Design review of a minibinder against a RidA family protein from Alcaligenaceae

Target sequence: MNAPQGRECVNPASLYNSTNFGFSHAVVQDNSRTVHLAGQVAWNGEGQLVGAGDRIAQTRQALQNLKTVLKEAGASPRDVVRLRTYLVGHTPEELGPICALINEFYEGAEPAANTLLGVANLALPDMLVEIEATARLP

Starting binder, the first reference: DRLYYEAMFALADAGGDPRKAEAIIEEAERRGLSPKEIEGLKIYARSVYKRALLNGVKFPVELPF

All structures and binding effects here are computed rather than measured, and they could be mistaken.

Round 1. The modeled complex suggests that D13E/K36Q leaves binding about where the reference has it. Binder K36, on helix 3, lies against target E93 and forms a salt bridge with it, whereas neutral Q36 only grazes that residue. On helix 1, D13 brushes target N17, and E13 finds no lasting partner. The salt bridge appears dispensable, as solvent-exposed charge pairs often are. Neither edit is kept.

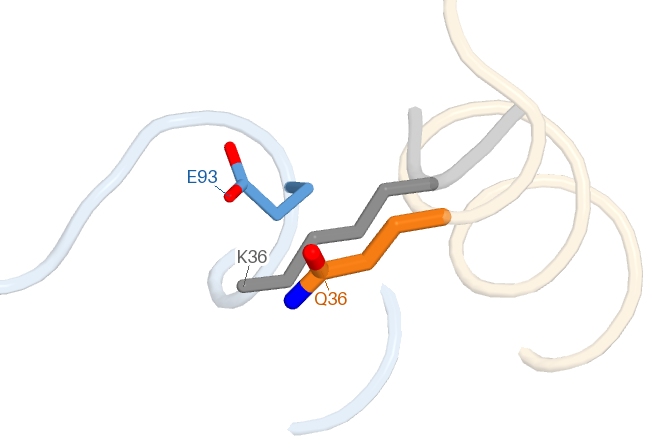
Binder edit K36Q beside target E93, with the old side chain in gray, the new one in orange and target residues in blue. The close-ups each come from a single predicted structure, whose polar contacts are dashed; only those that persist from model to model count as bonds in the text.

Round 2. With F9W, the binder is predicted to bind much like the reference. F9, on helix 1, rests against target Y16 and F21, and tryptophan meets the same rings. The site seems to have room for a larger aromatic without rewarding it, so F9 stays.

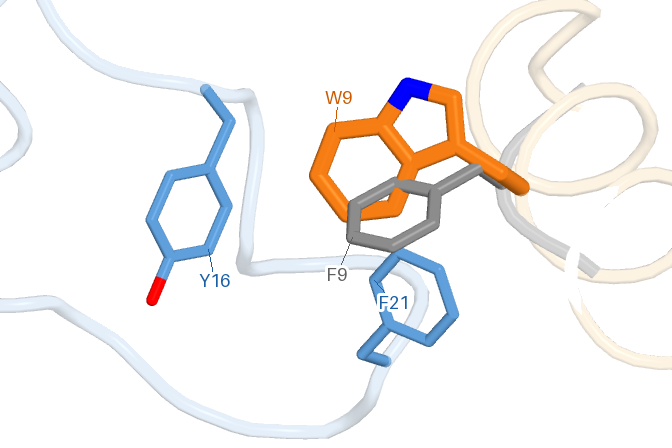
Binder edit F9W with target Y16 and F21.

Round 3. The R51Q/N55T change lowers the binder's predicted affinity. In the reference, these helix 3 residues hydrogen-bond to the backbone of target loops, R51 at T19 and N55 at G108. The variant has no reliable pose, so its contacts are unknown. Both replacements are shorter and may fall short of those loops, but their effects cannot be separated. Both are dropped.

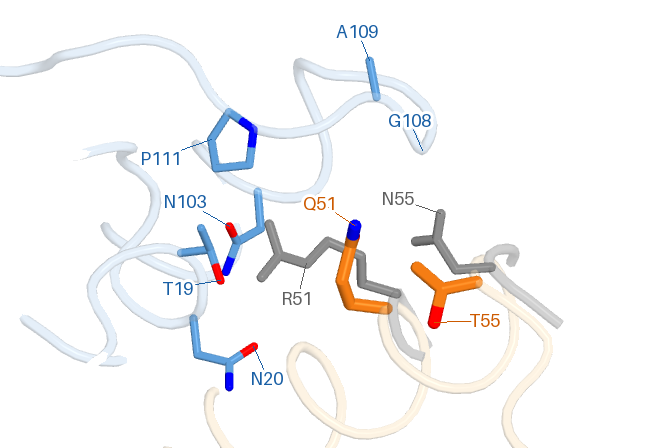
Binder edits R51Q/N55T among target T19, N20, N103 and G108.

Round 4. With Y44E/R51M in place, the binder is expected to bind far worse, and the model cannot dock it with confidence. Binder Y44, on helix 3, normally sits among target N20, F21, G96 and C99 and hydrogen-bonds to the N20 backbone. Glutamate would put a charge into that largely nonpolar site, while methionine cannot reproduce the bond from R51 to target T19. Either could contribute, and the reference stands.

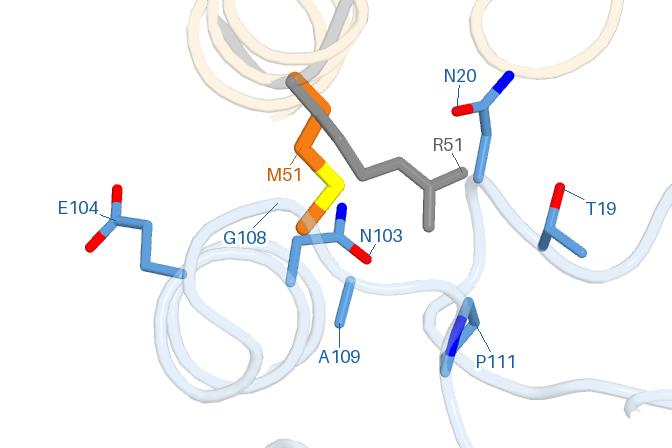
Binder edit R51M near target T19, N20 and N103, with the variant laid onto the earlier design's pose.

Round 5. Modeling suggests that Y44T greatly loosens binding. No dependable pose emerges, but threonine is much too small to span target N20, F21, G96 and C99 as the tyrosine ring does. Losing Y44 is thus enough for a large predicted loss even with no charge introduced, which points to this position as an anchor. The edit is discarded.

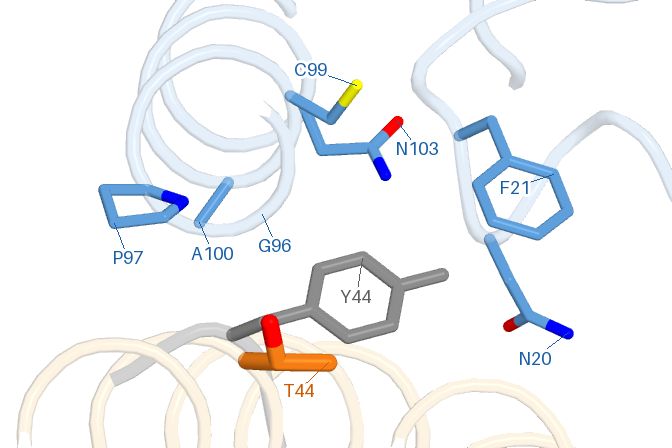
Binder edit Y44T facing target N20, F21, G96 and C99.

Round 6. With K50Y, the binder is predicted to hold the target more loosely, and its placement becomes uncertain. K50, on helix 3, makes only marginal contact with target E104, which hardly explains the loss. A flexible positive side chain may suit that acidic neighbor better than a bulky ring. K50 is retained.

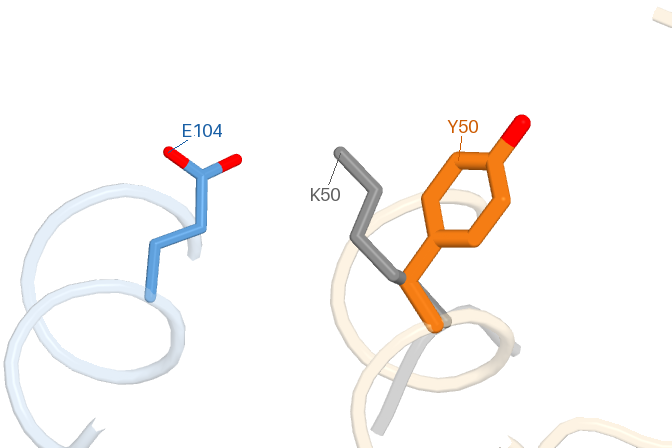
Binder edit K50Y beside target E104.

Round 7. The L54N change reduces computed affinity. L54, toward the end of helix 3, lies against target G108, where the absence of a side chain lets a nonpolar group approach the backbone. Asparagine is more polar and less favorable in a helix, and either property could matter, though there is no trustworthy pose to check. The leucine stays.

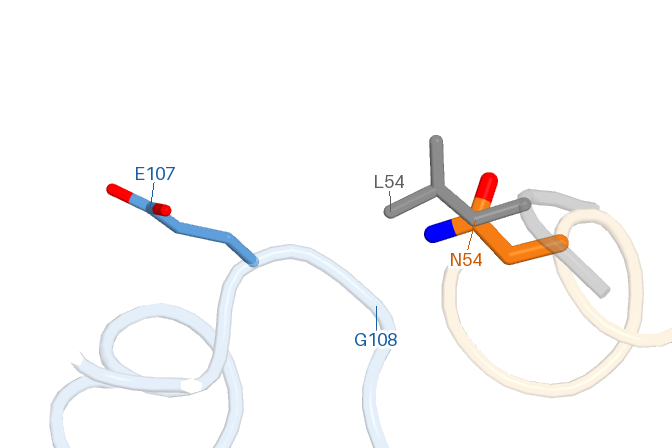
Binder edit L54N near target E107 and G108.

Round 8. Carrying F9W/L54H, the binder is predicted to bind worse than the reference, and its pose is unresolved. F9W alone made little difference in round 2, so suspicion falls on L54H. Histidine, like asparagine, replaces the leucine over target G108 with something more polar, suggesting a preference for an aliphatic side chain there. Neither edit goes forward.

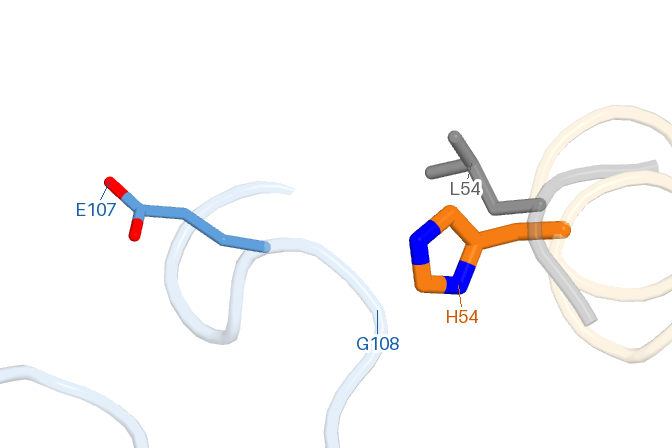
Binder edit L54H near target E107 and G108.

Round 9. The model suggests that R51M weakens binding, and it offers no firm pose. Methionine keeps much of arginine's length but lacks the charged, hydrogen-bonding tip that reaches the backbone of target T19. That tip is probably what counts, so R51 remains. The predicted loss is smaller than in round 4, consistent with Y44E adding damage of its own there.

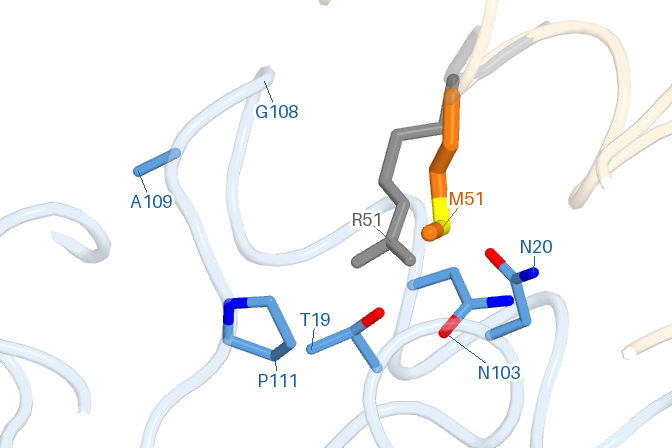
Binder edit R51M among target T19, N20, N103 and G108.

Round 10. With F9Y, predicted binding is about the same as for the reference. The tyrosine still leans on target F21 but gives up the contact with Y16. Together with F9W, this suggests that the position accepts various aromatic rings and that target Y16 matters little. The reference is unchanged.

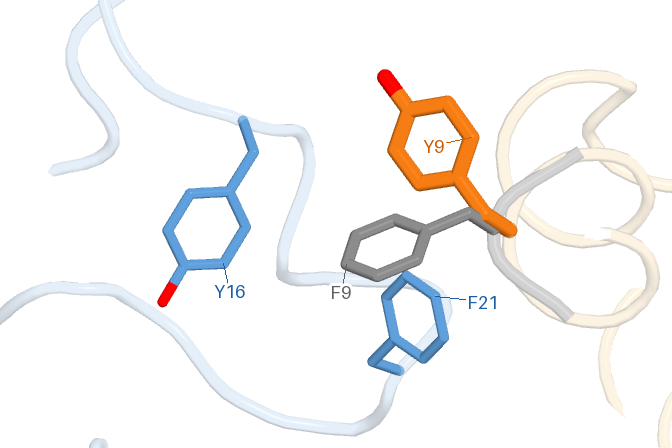
Binder edit F9Y with target Y16 and F21.

Round 11. The Y4H/R51Q change decreases predicted affinity and leaves the docking in doubt. Binder Y4, on helix 1, covers target P92 and E93 and hydrogen-bonds to the backbone of E93 and G96. Histidine offers less nonpolar surface for that patch. However, every variant lacking R51 is predicted to bind worse, so the loss cannot be pinned on Y4H. Both edits are set aside.

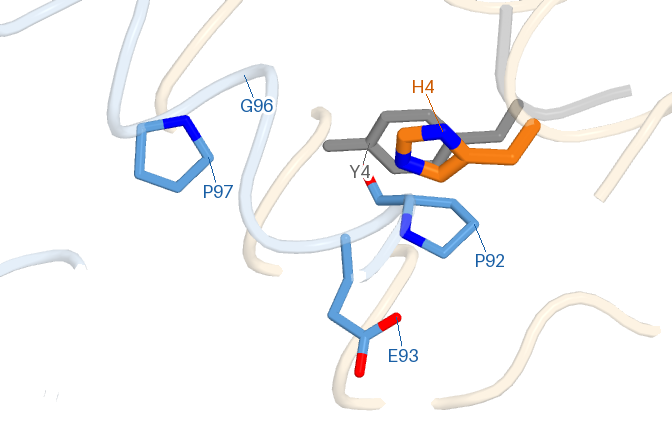
Binder edit Y4H near target P92, E93 and G96.

Round 12. With V48I in place, the binder is expected to bind better. Valine and isoleucine at this helix 3 position both press against target N20, so no new partner appears. The extra carbon may fit more snugly against that loop, and isoleucine is also somewhat better suited to a helix. This variant becomes the reference.

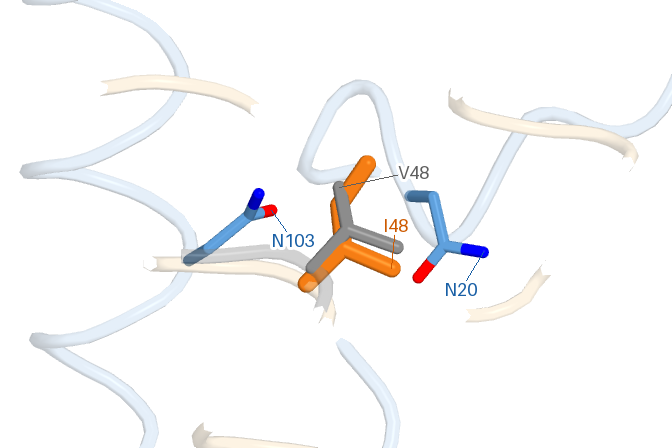
Binder edit V48I with target N20 and N103.

Round 13. The modeled complex suggests that Y4I/Y44F tightens binding. Binder I4 keeps the contact with target P92 and E93, and F44 keeps the ring's place among target N20, F21, G96 and C99. The hydrogen bonds from both tyrosines to the target backbone disappear, as does a salt bridge that binder K50 makes with target E104 in the reference. Nonpolar fit seems to matter more here than those bonds, perhaps because a buried hydroxyl must first shed its water. Neither edit can be credited alone, and both join V48I in the new reference.

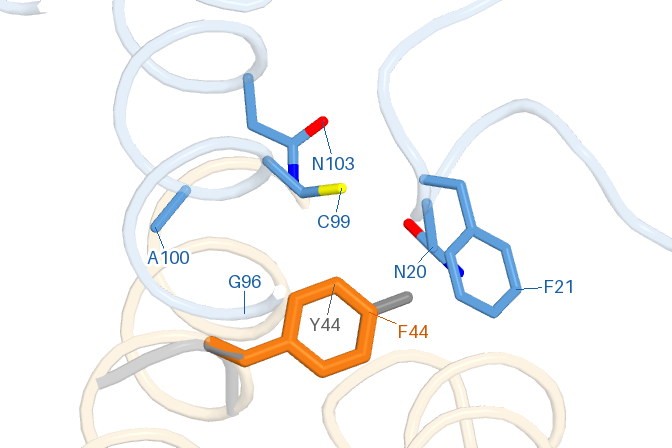
Binder edit Y44F among target N20, F21, G96 and C99.

Round 14. With F44I, the binder is predicted to bind far more loosely, and no convincing pose is found. Isoleucine is hydrophobic, so that property is evidently not enough. Read alongside the threonine and glutamate variants, the result suggests that the site between target F21 and G96 needs the reach and flat face of an aromatic ring. F44 stays.

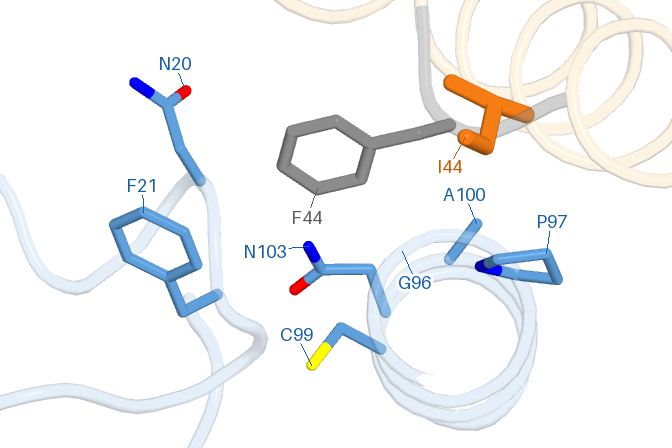
Binder edit F44I facing target N20, F21, G96 and C99.

Round 15. The A12D change raises predicted affinity. Binder A12, on helix 1, touches target F21 and hydrogen-bonds through its backbone to target N17 and N20. D12 keeps the F21 contact and bonds to N20 with its side chain, a natural pairing of carboxylate and amide. Binder R51 also shifts its bond from the backbone of target T19 to the side chain and settles against N103. Meanwhile, binder M8 loses contact with target G96, and binder S47 loses its bond to target N103. The gain may come from the new bond, the rearrangement or both. A12D is added to the reference.

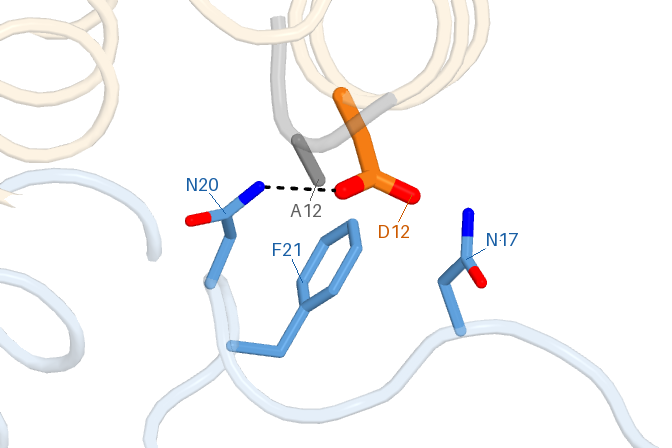
Binder edit A12D with target N17, N20 and F21.

Round 16. With E37A in place, the binder is expected to bind about the same. E37, on helix 3, sits against the like-charged target E93. Alanine removes that repulsion along with most of the contact, and binder D1 comes to rest on target P92. These effects may cancel, or each may be small. As in round 1, charge near target E93 seems unimportant, and the edit is not kept.

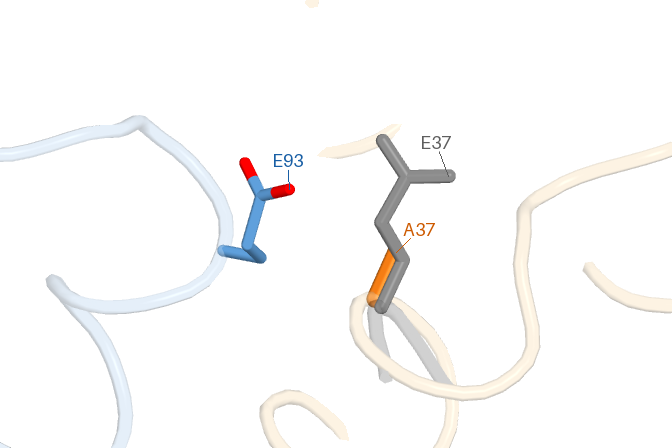
Binder edit E37A beside target E93.

Round 17. The model suggests that F9L/F44Y loosens binding sharply. Binder L9 still touches target F21, and Y44 meets the same target residues as F44, so the contacts do not explain the drop. Position 9 loses its aromatic ring, and the restored hydroxyl at 44 makes no hydrogen bond to the target, which could be costly if it is buried. Tyrosine served in earlier references, which casts some suspicion on F9L, but neither edit is isolated. Both are dropped.

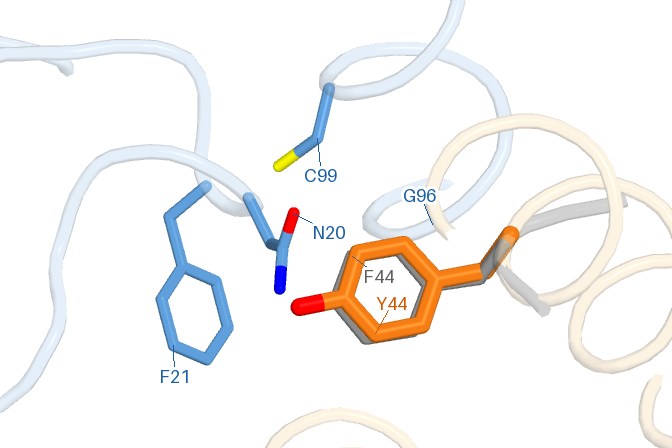
Binder edit F44Y among target N20, F21, G96 and C99.

Round 18. With R2S, the binder is predicted to bind just like the reference. Neither arginine nor serine at this helix 1 position keeps up any contact with the target, which fits the lack of effect. R2 is left in place.

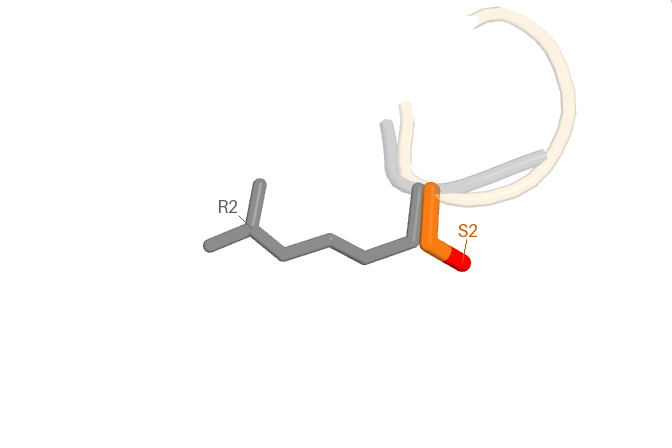
Binder edit R2S, with no target residue close enough to be drawn.

The best design overall comes from round 15 and carries Y4I/A12D/Y44F/V48I. It is predicted to bind far better than the starting binder, with a confidently modeled interface.

Final sequence: DRLIYEAMFALDDAGGDPRKAEAIIEEAERRGLSPKEIEGLKIFARSIYKRALLNGVKFPVELPF

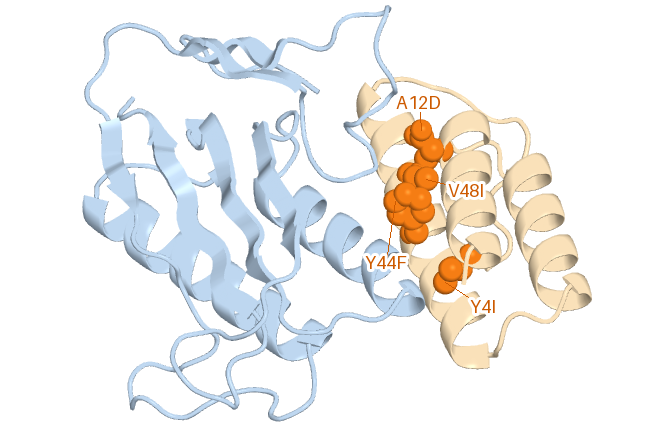
The whole final complex, with the target in pale blue, the binder in pale orange and the side chains that differ from the start as orange spheres.

The predictions favor a binder whose helices 1 and 3 cover both the target's T19 to F21 loop and its helical surface from P92 to N103. The clearest need is an aromatic ring at binder position 44, set among target N20, F21, G96 and C99, with phenylalanine in the best design. Around it, that design uses nonpolar side chains: I4 and Y5 at target P92, M8 at target F21 and L95, an aromatic 9 at target F21, and I43 at target P97. Binder 5, 8 and 43 were never varied, so their preferences are unknown.

At the target's loop, the models favor isoleucine at binder 48 against N20, aspartate at binder 12 bonding to N20, and arginine at binder 51 bonding to T19 and N20. They argue against a nonaromatic residue at 44, replacing R51, tyrosine at 50, polar residues at 54 and the F9L/F44Y combination. Edits at binder 2, 13, 36 and 37, including the charge changes near target E93, offer little predicted benefit.